# Notebook: nanobody variants against a cyclin-like domain

The most distinctive feature of this site was a tyrosine on a target helix, met by several parts of the binder at once. The target was a cyclin-like domain-containing protein from a eukaryote, and the binder was a nanobody, a single antibody domain that binds mainly through three loops, CDR1 to CDR3. The structures and the verdicts on binding both came from a structure prediction model's score of the interface; nothing was measured in the lab.

Target sequence: MQKESRTVTLQNGKRRIQQLASQMNLNQHCVDTAFNFFKMAVSKQMTRGRKHTHVIAACLYLTCRAEKTPHMLLDFSDVLQVNVYTLGRTYLHLAKELCINLPDVGQ

Starting nanobody, the first parent sequence: QVQLQESGGGTVQPGGSLKLSCSAAPESNFRVAAMGWFRQAPGQEREFVAGITWSGGKTYYADSVKGRFTISRDNAMNAVYLQMNSVKAEDTAVYYCAALVLIRRGGYSYDDFYWGQGTQVTVSS

Residues were numbered sequentially along each chain, not by an antibody scheme. The tyrosine was the target's Y85. In the starting model, the binder's M35 (CDR1) and I52 (CDR2) each made a backbone hydrogen bond to it, while framework residues F38 and F48 and CDR3 residue F113 packed against it. CDR3 supplied most of the rest. L100 sat on the target's L74 and V84, D111 hydrogen-bonded to Y61 and to the backbone of L73 and L74, and D112 formed a salt bridge with R65.

## G36L and G51V

This variant carried G36L in CDR1 and G51V in CDR2. It was a far poorer predicted binder than the parent sequence, which was kept. Both glycines had lain at the edge of the target's Y85, touching it only lightly. With the mutations, the model no longer settled on a trustworthy arrangement, so no new contacts could be read. Two bulkier side chains may have crowded the tyrosine, though the pair did not show which mattered.

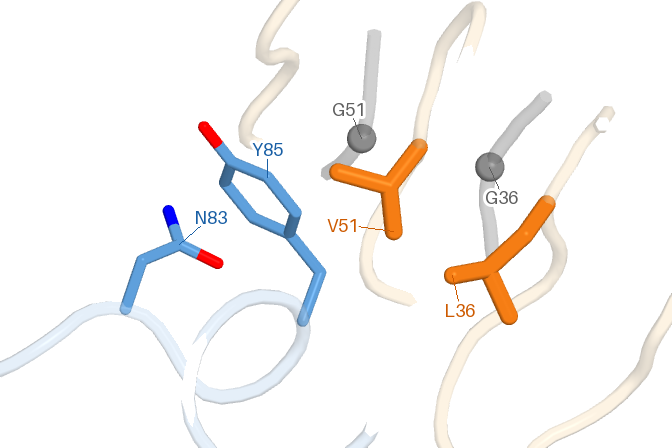
Close-up of G36L and G51V near the target's N83 and Y85, with the old side chains in gray, the new ones in orange and the target's residues in blue. The close-ups each come from a single predicted structure, whose polar contacts are dashed; a bond that most other predictions lack is treated as absent in the text.

## G51L and D112V

Here G51L in CDR2 was joined by D112V in CDR3. By the score the variant was far inferior, and the parent sequence stayed as it was. D112 had paired its negative charge with the target's positive R65. Valine has no charge and could not have kept that salt bridge, a likely part of the loss. Leucine at 51 also put bulk beside Y85, so the blame could not be divided. The predicted complex was again too uncertain to read.

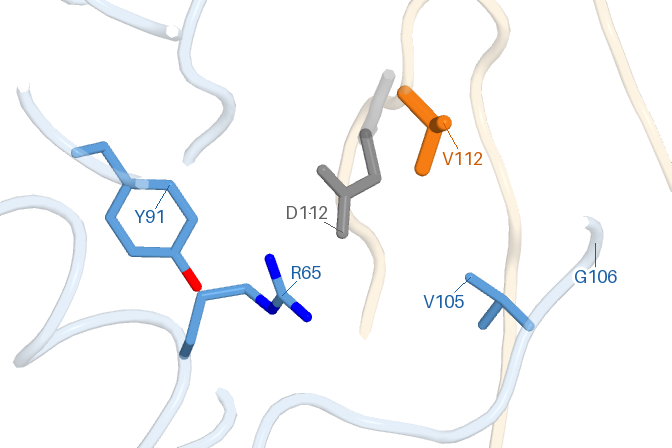
Close-up of D112V with the target's R65, Y91, V105 and G106.

## L100Y

L100Y changed a single CDR3 residue. The variant was expected to be a much weaker binder, and the mutation was not carried forward. L100 had packed on the target's L74 and V84, a greasy patch suited to a plain hydrocarbon side chain. Tyrosine is larger and brings a polar hydroxyl, which may have suited that patch badly. The model gave no dependable placement for it.

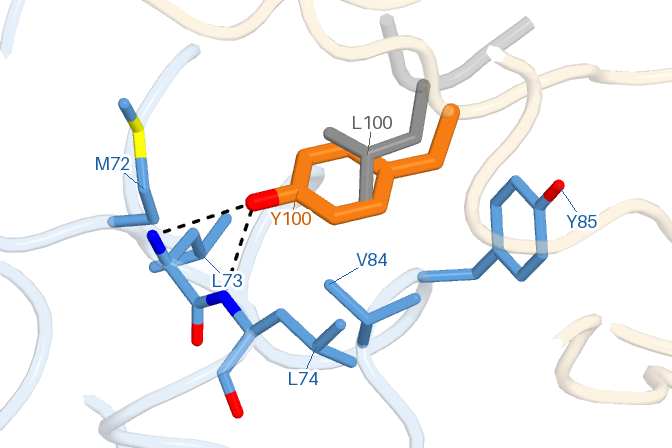
Close-up of L100Y with the target's M72, L73, L74, V84 and Y85.

## G51F and F113M

This variant combined G51F in CDR2 with F113M in CDR3. It was a far poorer predicted binder, and the parent sequence was retained. F113 had packed on the target's L73, V84, Y85 and G88. Methionine is still hydrophobic but gives up the aromatic ring that faced Y85, which may have cost something. Phenylalanine at 51 was a second large change beside the same tyrosine, and with no reliable pose the two effects stayed tangled.

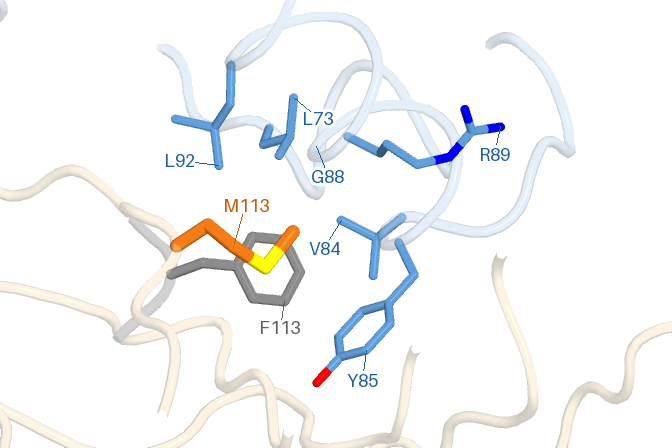
Close-up of F113M with the target's L73, V84, Y85, G88, R89 and L92.

## D111G

D111G stripped the side chain from a central CDR3 residue. By the score the variant was far inferior, and D111 was kept. The aspartate side chain had hydrogen-bonded to the target's Y61 and to the backbone of L73 and L74, and it had also packed on M72 and L73. Glycine can offer none of those side-chain contacts. Since this was the only mutation, the loss could be assigned to it, and the missing hydrogen bonds were the natural explanation.

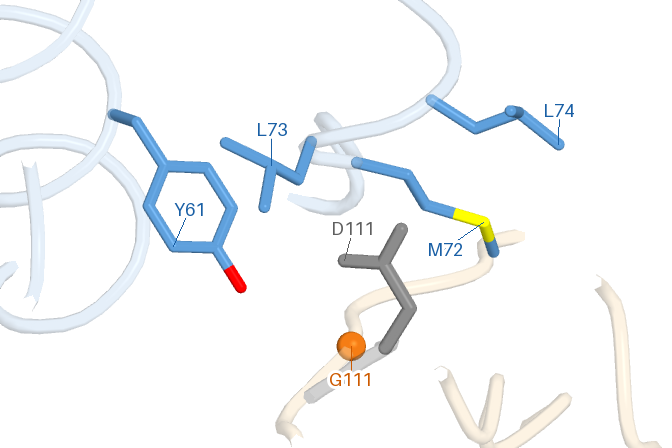
Close-up of D111G with the target's Y61, M72, L73 and L74, the variant laid onto the earlier design's pose.

## L102I

L102I exchanged one CDR3 hydrocarbon side chain for another of the same size. The variant was a better predicted binder than the parent sequence, and I102 was carried forward. Leucine had only grazed the target's M72, whereas isoleucine packed against it properly. The change kept the hydrophobic character that M72 favors, so the branched shape of isoleucine probably made the better match.

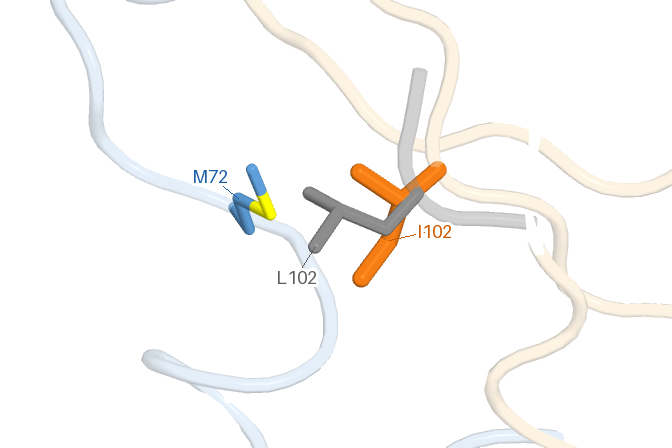
Close-up of L102I with the target's M72.

## F113W

F113W enlarged the aromatic residue facing Y85, now in the parent sequence with I102. The variant was expected to be a far weaker binder, and F113 was kept. Phenylalanine had rested on the target's L73, V84, Y85 and G88. Tryptophan remains aromatic, so lost ring character could not explain the result; its extra size, in the surroundings of this parent, was the likelier problem. No confident arrangement was available to test that idea.

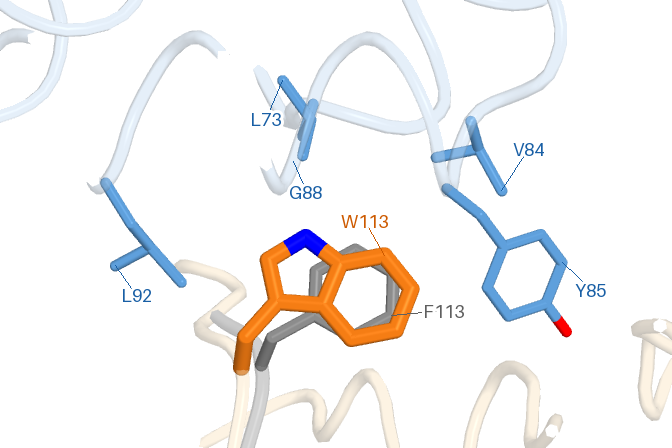
Close-up of F113W with the target's L73, V84, Y85, G88 and L92.

## Y60I

Y60I replaced a CDR2 tyrosine at the rim of the site. By the score the variant was about level with the parent sequence, and the mutation was not carried forward. Both side chains packed on the target's N83, and framework residue F38 additionally reached R89. The contact at N83 evidently did not depend on an aromatic ring or a hydroxyl.

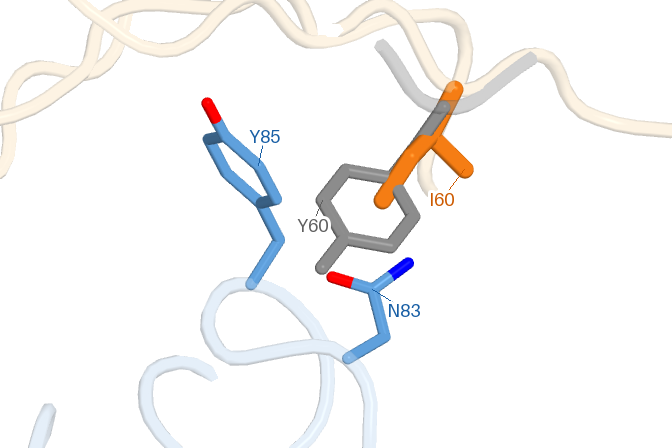
Close-up of Y60I with the target's N83 and Y85.

## Y108A and Y110F

Two CDR3 tyrosines changed together, Y108 to alanine and Y110 to phenylalanine. The variant was a better predicted binder, and both mutations entered the parent sequence. Y108 had packed on the target's K68, while the smaller A108 sat on P70. Residue 110 moved from R65 and D104 to T69, P70, V105 and G106. I103 gained packing on V105, and R105 of the binder gained packing on G106, though D111 lost a backbone hydrogen bond to R65. The smaller residue at 108 may have let the loop settle closer, but the pair did not separate the two contributions.

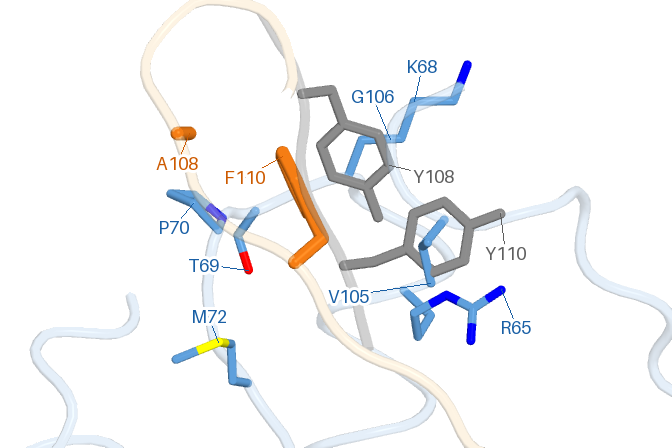
Close-up of Y108A and Y110F with the target's R65, K68, T69, P70, M72, V105 and G106.

## M35I and G36R

This variant paired M35I with G36R in CDR1. It was far inferior by the score, and neither mutation was kept. M35 had bonded to Y85 through its backbone, which isoleucine also possesses, so the contacts did not explain a fault at 35. Arginine at 36 placed a long, charged side chain where glycine had just brushed Y85, and may have been the greater disturbance. The model offered no clear pose to settle the matter.

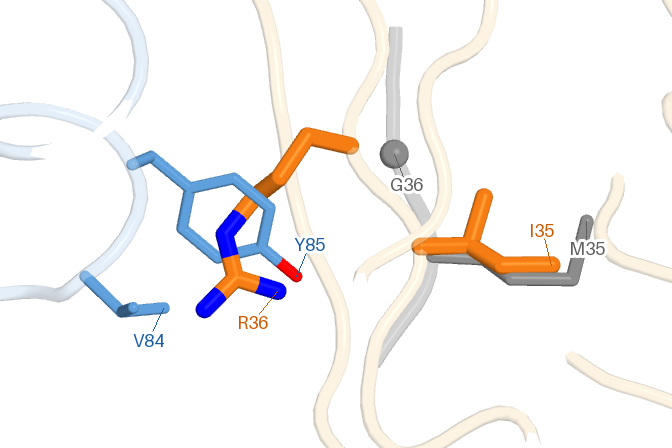
Close-up of M35I and G36R with the target's V84 and Y85, the variant laid onto the earlier design's pose.

## S109T and F110L

S109T and F110L were neighboring CDR3 mutations. Together they made a far poorer predicted binder, so S109 and F110 remained. T109 grazed the target's P70 and M72 much as serine had. L110 kept P70 and V105 but lost T69 and G106, and A108 no longer packed on P70. The binder's R105 gained a hydrogen bond to the backbone of Q107, which did not make up the difference. Loss of the aromatic ring at 110 was a plausible cause, but S109T could not be cleared.

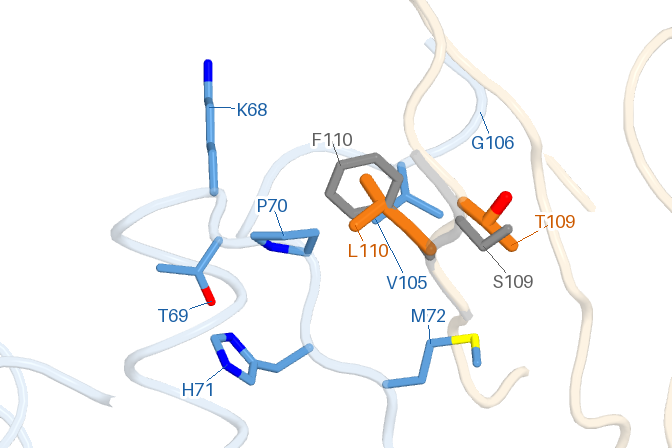
Close-up of S109T and F110L with the target's K68, T69, P70, H71, M72, V105 and G106.

## F110Y and F113W

This variant returned residue 110 to tyrosine and again tried tryptophan at 113. It was a better predicted binder, and both mutations were carried forward. Y110 packed on the target's T69, P70 and V105, giving up G106. W113 packed on V84, Y85 and G88, giving up L73. Compared with the earlier F113W variant, this sequence differed only at 108, where alanine had replaced tyrosine. The smaller neighbor therefore appeared to be what made tryptophan acceptable, perhaps by leaving more room in the loop.

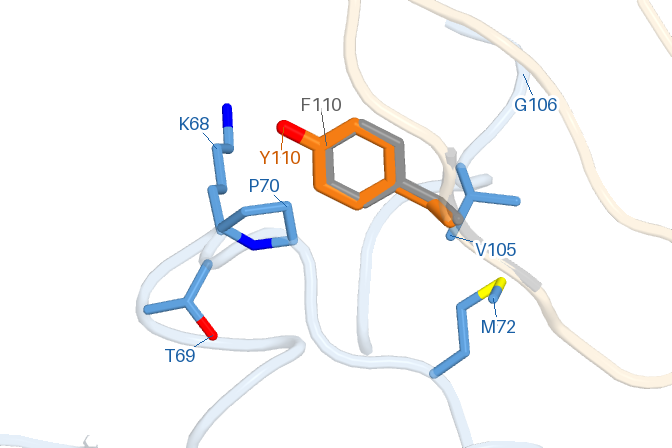
Close-up of F110Y with the target's K68, T69, P70, M72, V105 and G106.

## S109I and D112E

S109I and D112E were tested together in CDR3. The variant was expected to be a far weaker binder, and the parent sequence was unchanged. S109 had packed on the target's M72. D112 had held a salt bridge with R65, a hydrogen bond to Y91 and packing on R65 and V105. Glutamate keeps the negative charge but is longer, and isoleucine swaps a small polar side chain for a bulky greasy one. Either could have upset the fit; the prediction was too unsure to say.

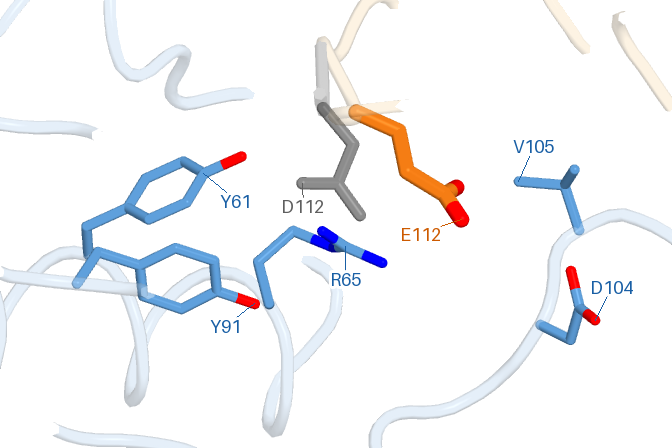
Close-up of D112E with the target's Y61, R65, Y91, D104 and V105.

## G56S and D112E

D112E appeared again, this time with G56S in CDR2. The variant was a poorer predicted binder, and neither mutation was adopted. Position 56 had no lasting target contact before or after. E112 kept the salt bridge with R65 but lost the hydrogen bond to Y91 and the packing on V105, and it came near the target's D104, also negative. The longer acid thus seemed a worse fit than aspartate, although G56S could not be formally excluded.

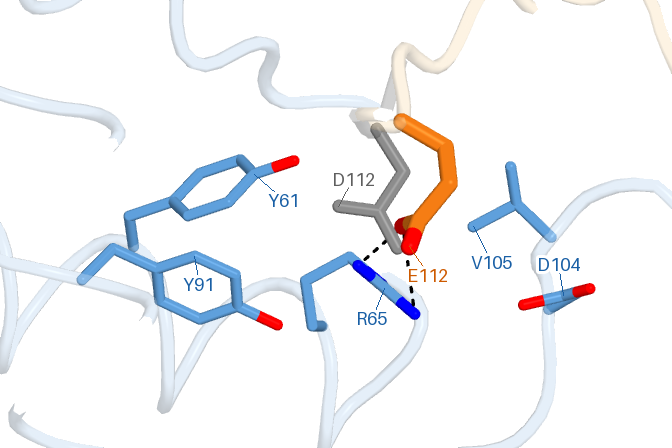
Close-up of D112E with the target's Y61, R65, Y91, D104 and V105.

## S109I

S109I was examined by itself. By the score the variant was far inferior, and serine was kept. Isoleucine still packed on the target's M72, so the direct contact survived. Next door, D112 lost its hydrogen bond to Y91 and lay close to the like-charged D104. The added bulk at 109 may have shifted D112 out of its favored place.

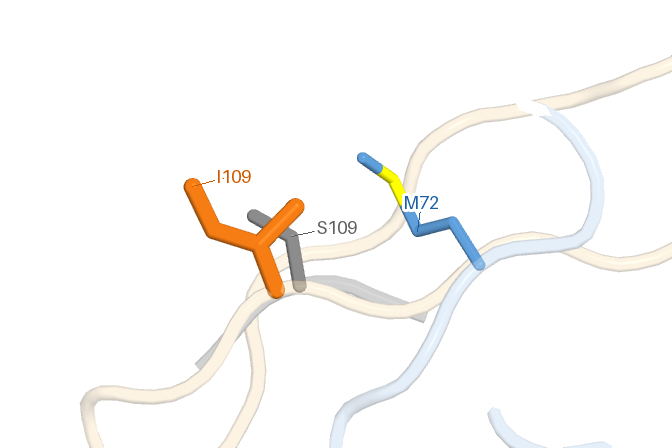
Close-up of S109I with the target's M72.

## S28P

S28P altered a CDR1 residue away from the interface. The variant was essentially equal to the parent sequence by the score, and serine stayed. Neither side chain had a steady contact with the target, which agreed with the lack of effect.

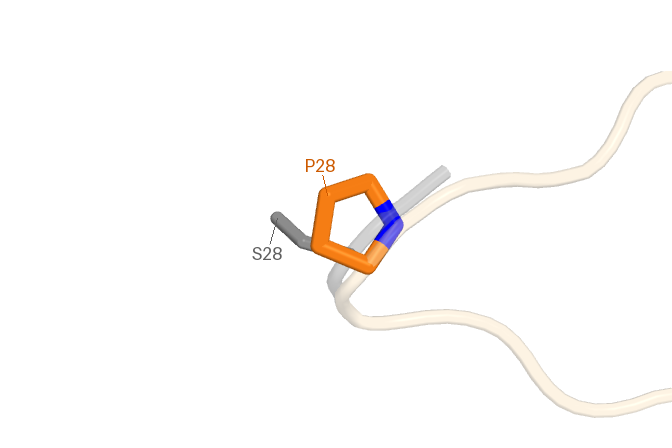
Close-up of S28P, with no target residue close enough to be drawn.

## A33T and A108Y

A33T in CDR1 was combined with A108Y, which restored the starting tyrosine in CDR3. The variant was a far poorer predicted binder, and both alanines were retained. A33 had lightly touched the target's L74, and A108 had packed on P70. The sequence matched the earlier F113W variant except for A33T, and that one had also fared badly. A bulky Y108 beside W113 was thus the likelier fault, though no reliable pose showed how.

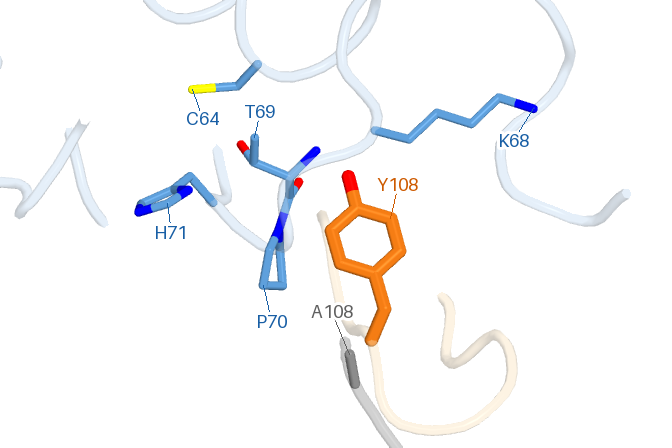
Close-up of A108Y with the target's C64, K68, T69, P70 and H71, the variant laid onto the earlier design's pose.

## G36Y and Y114S

G36Y in CDR1 was joined by Y114S at the end of CDR3. The variant was expected to be a much weaker binder, and the parent sequence stood. Y36 gained a hydrogen bond to the backbone of Y85 and packed on Y85, G88 and R89. Elsewhere, M35 lost its backbone bond to Y85, F38 left Y85 for L92, and D111 lost its backbone bond to Y61. S114 gave up slight contacts with D104 and V105. The large side chain at 36 probably displaced better contacts, but Y114S may have contributed.

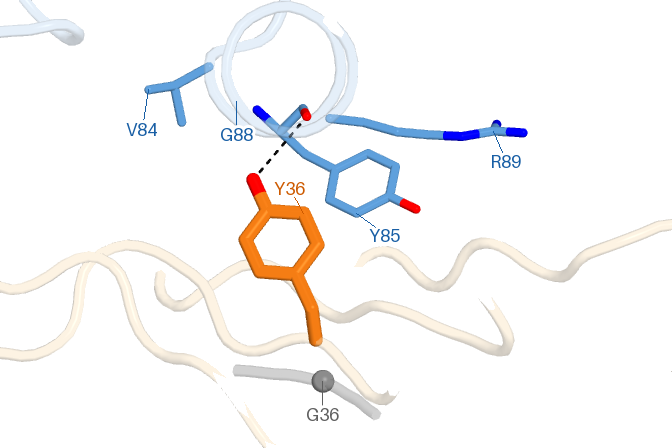
Close-up of G36Y with the target's V84, Y85, G88 and R89, the old binder laid onto the new pose.

## The best design

The best design was the parent sequence with L102I, Y108A and F113W relative to the start; residue 110 had ended as the original tyrosine. It was a far better predicted binder than the starting nanobody, with a confidently modelled interface.

Best nanobody sequence: QVQLQESGGGTVQPGGSLKLSCSAAPESNFRVAAMGWFRQAPGQEREFVAGITWSGGKTYYADSVKGRFTISRDNAMNAVYLQMNSVKAEDTAVYYCAALVIIRRGGASYDDWYWGQGTQVTVSS

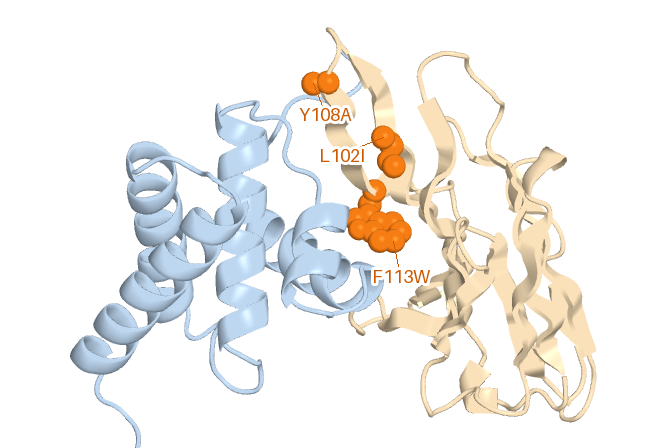
The whole final complex, with the target in pale blue, the binder in pale orange and the side chains that differ from the start as orange spheres.

## What this target wants from a binder

The predictions favored a CDR3 that combined acids with well-fitted hydrophobic residues. D111 was the clearest requirement: its side chain served Y61 and the backbone of L73 and L74, and glycine could not replace it. At 112, a short acid suited R65 and Y91. Valine and glutamate both fared worse, though always alongside other mutations.

The greasy patch of L74 and V84 favored leucine at 100 over tyrosine, and M72 favored isoleucine at 102 over leucine. Position 109 was best left as serine, since isoleucine failed there even alone. An aromatic residue at 110 looked preferable to leucine, with some doubt because S109T came with it.

Positions 108 and 113 should be chosen together. Tryptophan at 113 packed well on V84, Y85 and G88 when 108 was alanine, but was predicted to fail when 108 was tyrosine.

Around Y85, the safer course was to keep glycine at 36 and 51. Every larger residue tried there fared far worse, though never in isolation. Positions 28 and 60 appeared tolerant of the changes tried, so they offered little gain. The main things to avoid were bulk beside Y85, a lost acid near Y61 or R65, and negative charge pushed toward D104.